Researcher: The target is a DUF5626 domain-containing protein from Lactobacillus crispatus: MKRTLILLTSAIMSVSSITLINEKSYPTEVIATTTWKKGMPKRLIGNWRHRPDTLEIRKNSVYVMPDNGAAVSKTKRIISRRIKRNQYQYKVFWREGGSYTGKITIKHTKKGMYAVFEGTSYKKMRN

The starting nanobody, numbered sequentially along its chain, is: QVQLQESGGGLVQSGGSLRLSCAASRNIDSIWMMGWYRQAPGNQRELVASILTSGLKIYVDSVKGRFTISRDIAENTVYLQMNSLNPEDTAVYYCKGFVARRGGLEPYWGKGTQVTVSS

This is the structural model for those sequences.
Amino acid sequence: MKRTLILLTSAIMSVSSITLINEKSYPTEVIATTTWKKGMPKRLIGNWRHRPDTLEIRKNSVYVMPDNGAAVSKTKRIISRRIKRNQYQYKVFWREGGSYTGKITIKHTKKGMYAVFEGTSYKKMRN
Amino acid sequence: QVQLQESGGGLVQSGGSLRLSCAASRNIDSIWMMGWYRQAPGNQRELVASILTSGLKIYVDSVKGRFTISRDIAENTVYLQMNSLNPEDTAVYYCKGFVARRGGLEPYWGKGTQVTVSS
């Protein structure tokens, strides 16, 4: 198992550079050439809400949890990187094998801070 | 207890398509998450795709853009449409359900259906 994860980690770190133009008026654009780091970034850590599910992000886990459940998937490890000022890419490796690469975009609105995950906006929950 | 039964496997040529079905013995809207896993010879069983009661769909990287998970609550059935198949997709495909209970998720497995993709 550890040998398999090492190979996957190496493959991820060889991702080619991409130049992306930010559609907003921000003066800075981040190119997706940064090295993958262990765990989820601090900025994403917390609970993010879109009924009936909560996107729970911790340093070493990402779960989507139902309202009436306390159930979690078994995460083996996570790596992440920032690819734009407000956009992160992460890869989850599961204990049962396989991987998932996701993107989370942070959006600030007058109604609050949101994480866009798989086309759905999740509102940052208090504390 | 939940019982799951897969069907729809078979032999198909590279580039072809198959549709797998997983019939559940109880209402699938009471099963928090249902998903497809696969196991090729010599490998561990791995996640392929999952769908939550909310309708959120998750695909692993190796199948994104080629496979689609869906459900029919009235028929208590979850489907996996597999397009653009290649020999690396050859495996036994298992349906899995998770029932949320006090203390966590209880997993239930189907018996599996063979998918073979010839070059």

Modeller: Every structure and change in binding here is a computed prediction, not a measurement.

Researcher: Do Ser54Asp and Leu105Asp reduce the binder's affinity for the target?

Modeller: Yes, the predicted loss is large, and no reliable pose emerges. In the baseline, Ser54 in CDR2 lies against target Pro52 and hydrogen-bonds to target Asp53, while Leu105 in CDR3 rests on target Ala71. One new carboxylate may repel Asp53, and the other may spoil a nonpolar contact.

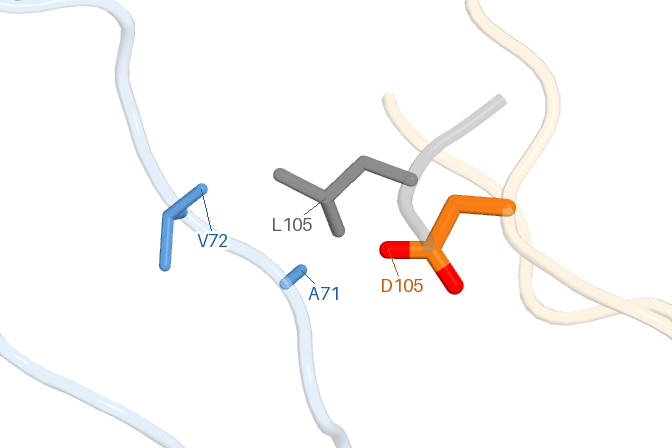
Leu105Asp near target Ala71 and Val72, overlaid on the earlier pose, with the old side chain gray, the new one orange and target residues blue. Each close-up shows one of several predicted models, with close polar atoms joined by dashes; the text follows the consensus of the predictions, so the two can differ.

Researcher: What about Phe98Asp with Pro107Glu in CDR3? Worth it?

Modeller: Probably, yes. A gain in binding is predicted, so this becomes the baseline. The binder shifts on the target, but neither position makes a lasting contact before or after, so direct contacts don't explain the gain.

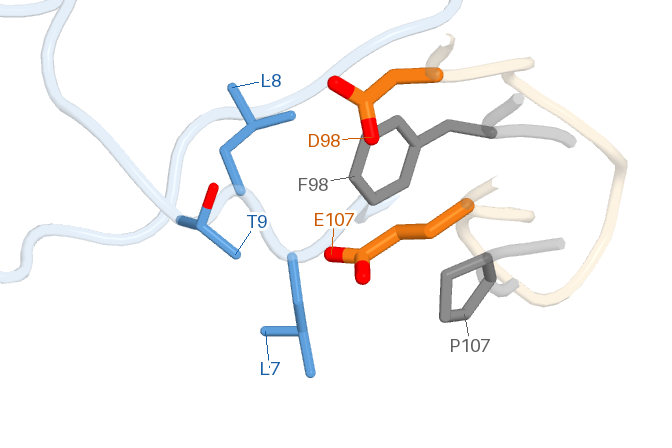
Pro107Glu and Phe98Asp, with target Leu7, Leu8 and Thr9.

Researcher: Would the Asp29Ser and Tyr59Leu mutant bind less well than that baseline?

Modeller: No, it is predicted to bind better, and both mutations carry forward. Position 29 in CDR1 stays off the target, and position 59 in CDR2 only grazes target Tyr100 with either side chain. The pose moves and binder Leu56 gains packing against target Tyr122, so the benefit may be indirect.

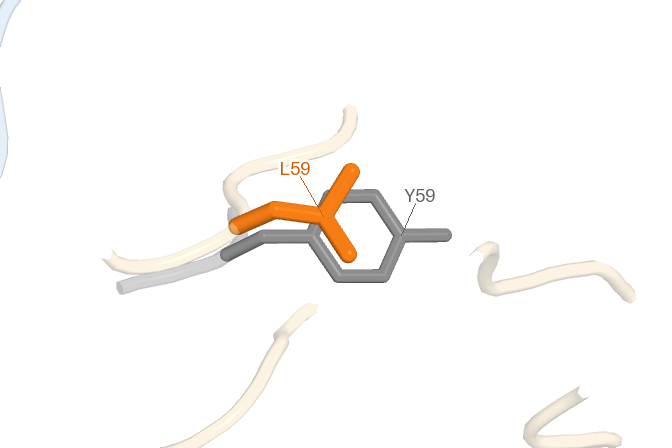
Tyr59Leu, with no target residue near enough to draw.

Researcher: If Arg102Gln and Gly103Tyr were adopted, would they be worth keeping?

Modeller: Not especially; predicted binding barely changes, and the baseline stays. Both original CDR3 residues merely brush target Asn68. Gln102 does the same, and Tyr103 finds no steady partner. These peripheral positions seem to accept a lost charge and an added ring without profiting.

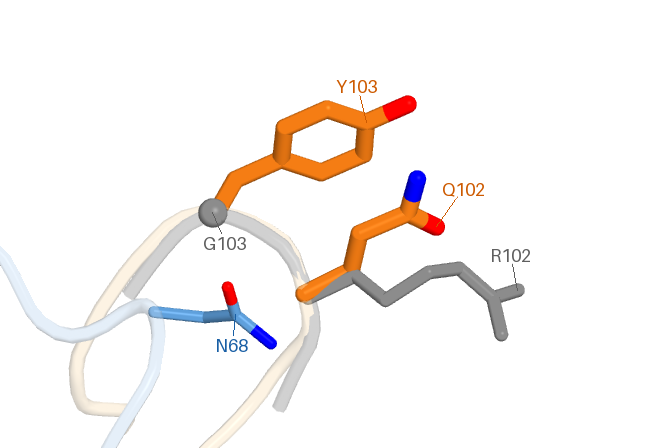
Gly103Tyr and Arg102Gln beside target Asn68.

Researcher: Would Leu52Ile and Ile58Val in CDR2 make the binder better?

Modeller: Probably not; it looks unchanged, so neither is kept. Leu52 sits against target Val64, whereas isoleucine only skims it and target Asp53. Ile58 reaches target Tyr100, Phe117 and Glu118, while the shorter valine holds only Tyr100. Binder Ser54 also loses its hydrogen bond to Asp53. Those contacts appear dispensable, at least with both replacements still hydrophobic.

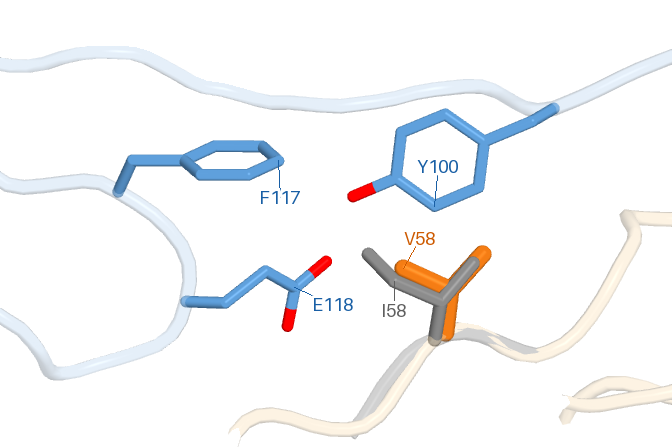
Ile58Val with target Tyr100, Phe117 and Glu118.

Researcher: Do Ser54Asn and Leu56Tyr weaken binding?

Modeller: Yes, severely in the prediction, leaving no dependable pose. In the baseline, Ser54 hydrogen-bonds to target Asp53, and Leu56 nestles against target Phe117, Glu118 and Tyr122. Both replacements are larger, so crowding along CDR2 is a plausible cause, though either could be responsible.

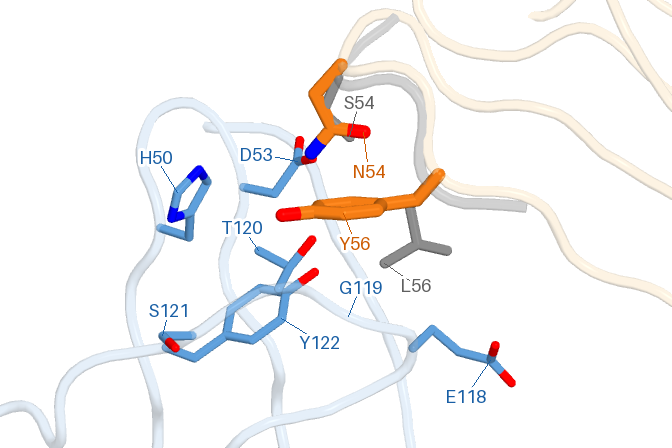
Leu56Tyr and Ser54Asn overlaid on the earlier pose, with nearby target residues including Asp53, Glu118 and Tyr122.

Researcher: Is Leu52His with Leu105Thr worth a try?

Modeller: Probably not; binding is predicted to fall sharply. His52 still meets target Val64 as leucine does, but Thr105 gives up the leucine's contact with target Pro66. The pose shifts, and binder Leu56 trades target Tyr122 for Val64. Shortening the nonpolar side chain at 105 is a likely cost, although the more polar histidine may contribute.

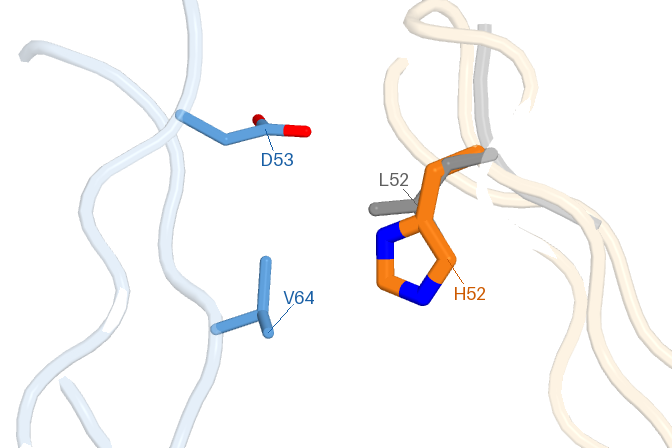
Leu52His beside target Asp53 and Val64.

Researcher: Would a mutant with Ser54Thr and Ala100Ser bind less well than the baseline?

Modeller: No, it is expected to bind better, and it becomes the new baseline. Thr54 only lightly touches target Pro52 and Asp53, without serine's hydrogen bond. Ser100 in CDR3 lies on target Pro66 just as alanine does. Both side chains remain small, which may suit these sites, but the contacts offer no clear reason for the gain.

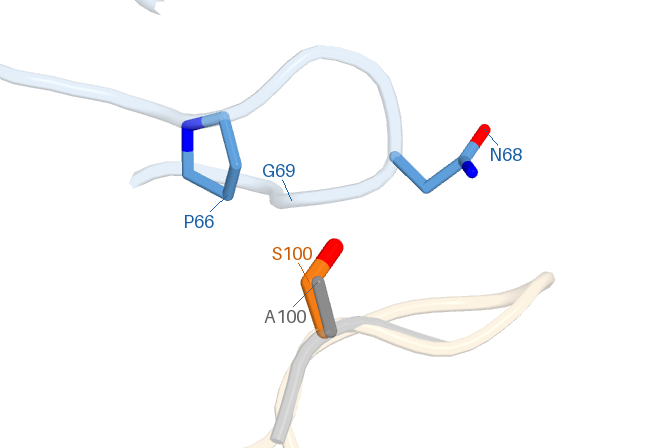
Ala100Ser with target Pro66, Asn68 and Gly69.

Researcher: Would the reversion Thr54Ser, paired with Ser100Tyr, be worth keeping?

Modeller: No, predicted binding declines. Ser54 just grazes target Asp53, losing threonine's light touch on target Pro52. The binder's Tyr100 still packs against target Pro66, but the pose shifts and binder Gly104 loses its backbone hydrogen bond with target Asn68. The ring may displace CDR3, though the reversion could also cost something.

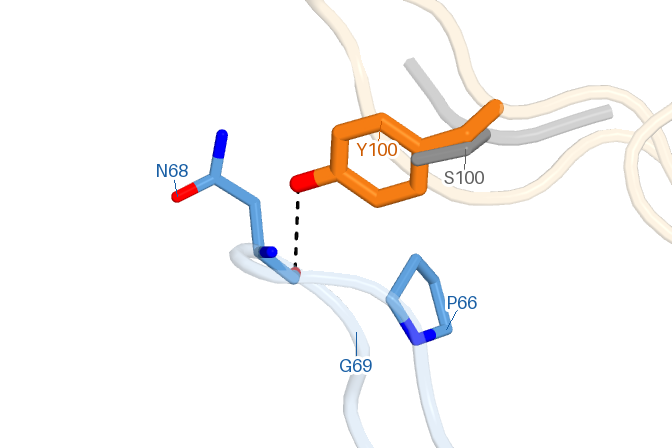
Ser100Tyr with target Pro66, Asn68 and Gly69.

Researcher: Would Gly103Ile and Leu105Gly improve the binder?

Modeller: Probably not; it looks far worse, with no trustworthy pose. In the baseline, Gly103 skims target Asn68, and Leu105 covers target Pro66 and Gly69. Glycine at 105 removes that side chain entirely. Since position 103 accepts tyrosine, losing the leucine is the stronger suspect, but branched isoleucine could also strain the loop.

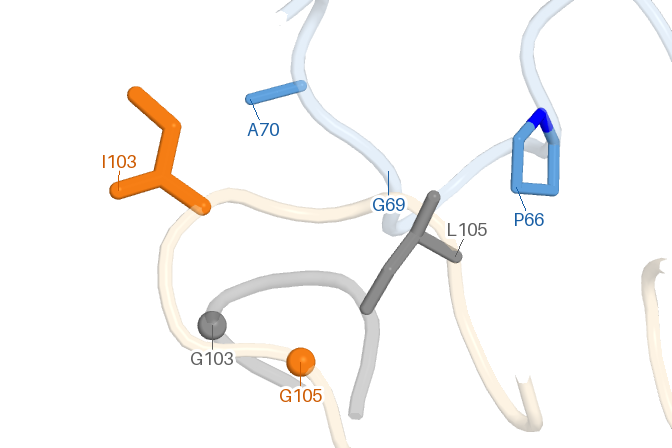
Leu105Gly and Gly103Ile overlaid on the earlier pose, near target Pro66, Gly69 and Ala70.

Researcher: Do Thr54Arg and Leu56Trp lower the affinity?

Modeller: Yes, the modelled drop is steep, and the binder has no convincing placement. Arginine might in principle pair with target Asp53, but it is much longer than the threonine skirting that residue. Tryptophan likewise far outsizes the leucine against target Phe117, Glu118 and Tyr122. Again, CDR2 may lack room.

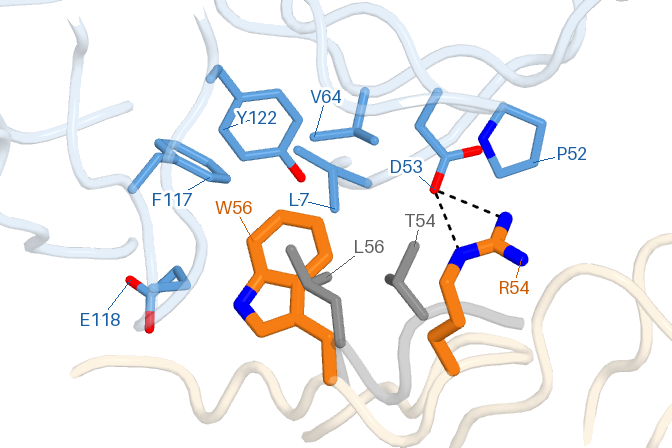
Leu56Trp and Thr54Arg, with target residues including Asp53, Phe117, Glu118 and Tyr122.

Researcher: How about Leu56Asp with Leu59Met? Worth it?

Modeller: Probably not; binding is predicted to fall heavily, without a well-defined pose. Leu59 hardly touches target Tyr100, and methinonine is a mild substitute. Asp56 seems the likelier problem, because it puts a negative charge where leucine meets the target's Phe117 and Tyr122 rings and its acidic Glu118.

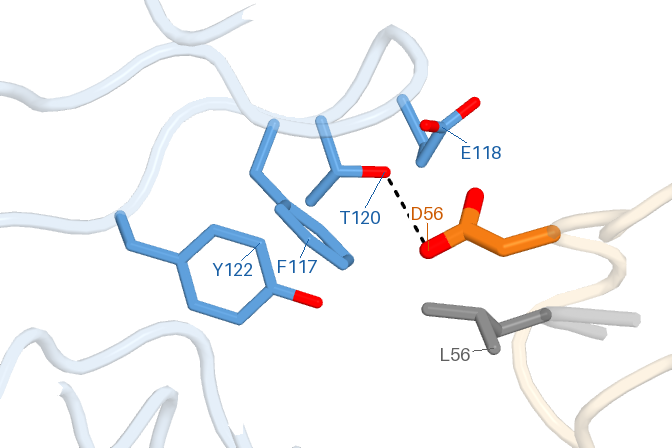
Leu56Asp with target Phe117, Glu118, Thr120 and Tyr122.

Researcher: Would the Leu52Tyr and Lys57Arg mutant bind less well than the baseline?

Modeller: No, about as well in the prediction, so the baseline stands. Tyr52 keeps leucine's packing on target Val64, which binder Leu56 now also reaches. Arg57, like lysine, only brushes target Glu118 and forms no salt bridge. Position 52 apparently has room for a ring.

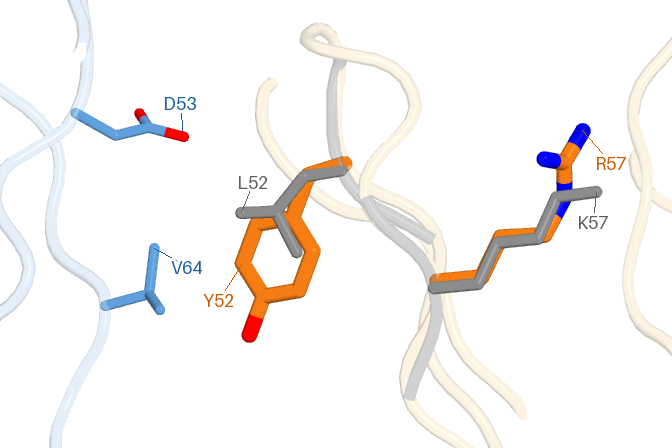
Leu52Tyr and Lys57Arg, with target Asp53 and Val64.

Researcher: If Ile58Leu and Glu106Pro were adopted, would they earn their place?

Modeller: Not especially; computed binding is about the same, and they are set aside. Leu58 retains target Tyr100 but lets go of target Phe117 and Glu118. Position 106 in CDR3 has no steady contact either way. As the pose shifts, the binder's framework Asp61 gains a salt bridge with target Lys91, while binder Gly104 loses its backbone bond to target Asn68. These changes may offset each other.

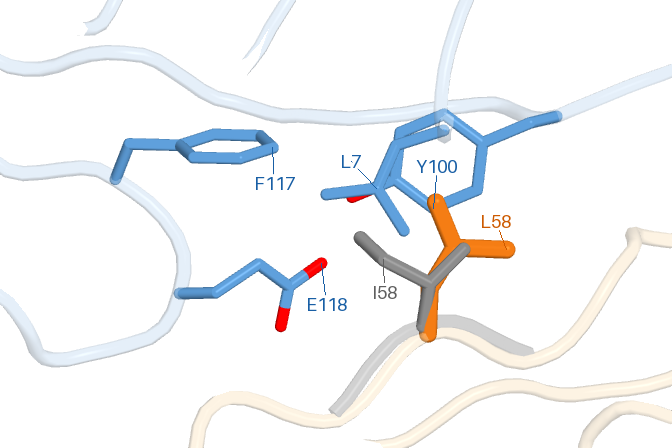
Ile58Leu with target Leu7, Tyr100, Phe117 and Glu118.

Researcher: Would Leu56Ile and Arg102Lys make the binder better?

Modeller: Probably not; it looks unchanged, so the baseline holds. Ile56 keeps target Glu118 and Tyr122 and swaps Phe117 for Thr120. Lys102 grazes target Asn68 as arginine does. This suggests that size and hydrophobicity matter more at 56 than exact branching.

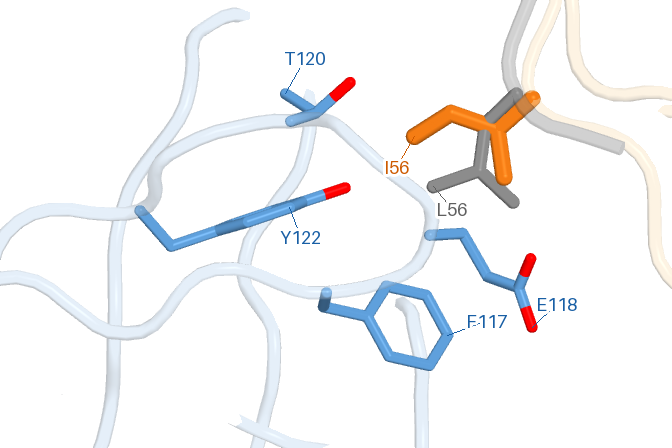
Leu56Ile with target Phe117, Glu118, Thr120 and Tyr122.

Researcher: Do Lys57Arg and Gly103Pro reduce affinity?

Modeller: Yes, a large reduction is predicted. Position 57 still just skims target Glu118, but 103 moves from the edge of target Asn68 onto Ala70 and Ala71. In the shifted pose, binder Arg101 replaces Ser100 and Leu105 on target Pro66, and Gly104 loses its backbone bond to Asn68. Arg57 is tolerated alongside Tyr52, so proline's rigid backbone probably disrupts CDR3.

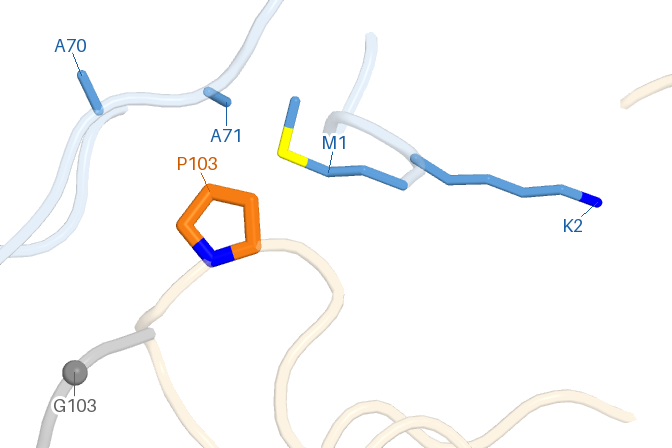
Gly103Pro, with the old binder overlaid on the new pose, near target Met1, Lys2, Ala70 and Ala71.

Researcher: Is Ile58Arg with Arg101Asp worth having?

Modeller: Probably not; predicted binding falls a long way, and no credible pose remains. Arg58 brings charge to where isoleucine lies against target Tyr100, Phe117 and Glu118, a largely aromatic patch that accepts valine and leucine. Arg101 barely reaches target Asn68, but reversing its charge could also unsettle CDR3.

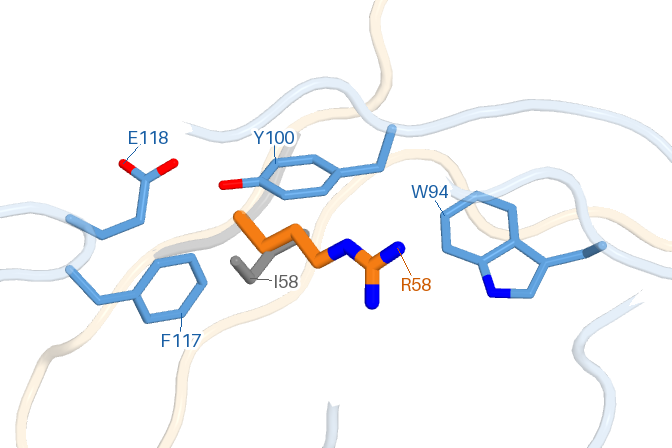
Ile58Arg overlaid on the earlier pose, with target Trp94, Tyr100, Phe117 and Glu118.

Researcher: Which design comes out best overall?

Modeller: The one carrying Asp29Ser, Ser54Thr, Tyr59Leu, Phe98Asp, Ala100Ser and Pro107Glu. It has a confidently modelled interface and is predicted to bind far better than the start: QVQLQESGGGLVQSGGSLRLSCAASRNISSIWMMGWYRQAPGNQRELVASILTTGLKILVDSVKGRFTISRDIAENTVYLQMNSLNPEDTAVYYCKGDVSRRGGLEEYWGKGTQVTVSS

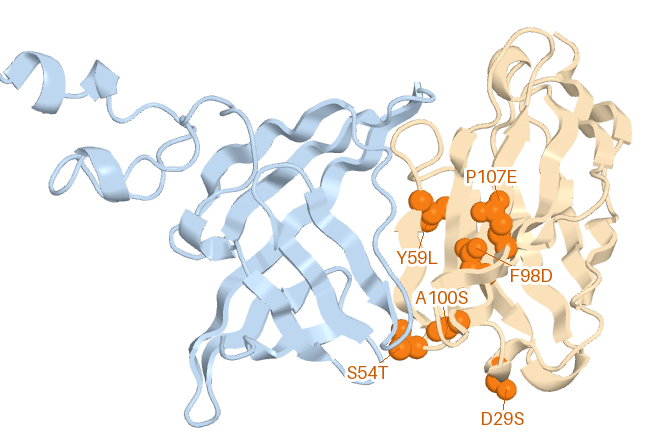
The final complex, with the target pale blue, the binder pale orange and side chains that differ from the start as orange spheres.

Researcher: What does this target want from a binder?

Modeller: The predictions favor medium-sized aliphatic side chains in CDR2: leucine or isoleucine at 56 against target Glu118 and Tyr122, and isoleucine, leucine or valine at 58 against target Tyr100. Position 52 takes leucine, isoleucine or tyrosine near target Val64, while 54 does best small, as threonine or serine. In CDR3, they favor a small residue at 100 and leucine at 105 on target Pro66, with Gly104's backbone bonded to target Asn68.

Other contacts come from binder residues left unmutated. Trp32 bonds to target Asp53 and covers Val64, Met65 and Pro66. In the framework, Leu47 and Val60 meet target Trp94, Asp61 hydrogen-bonds to target Ser99 and Thr101, and Lys64 bonds to Thr101's backbone.

The predictions argue against bulk or charge at 54 and 56, arginine at 58, proline at 103 and loss of Leu105. Because the mutations all come in pairs, each of those preferences is an inference. Positions with little or no target contact also deserve attention, since mutating them gives much of the predicted progress.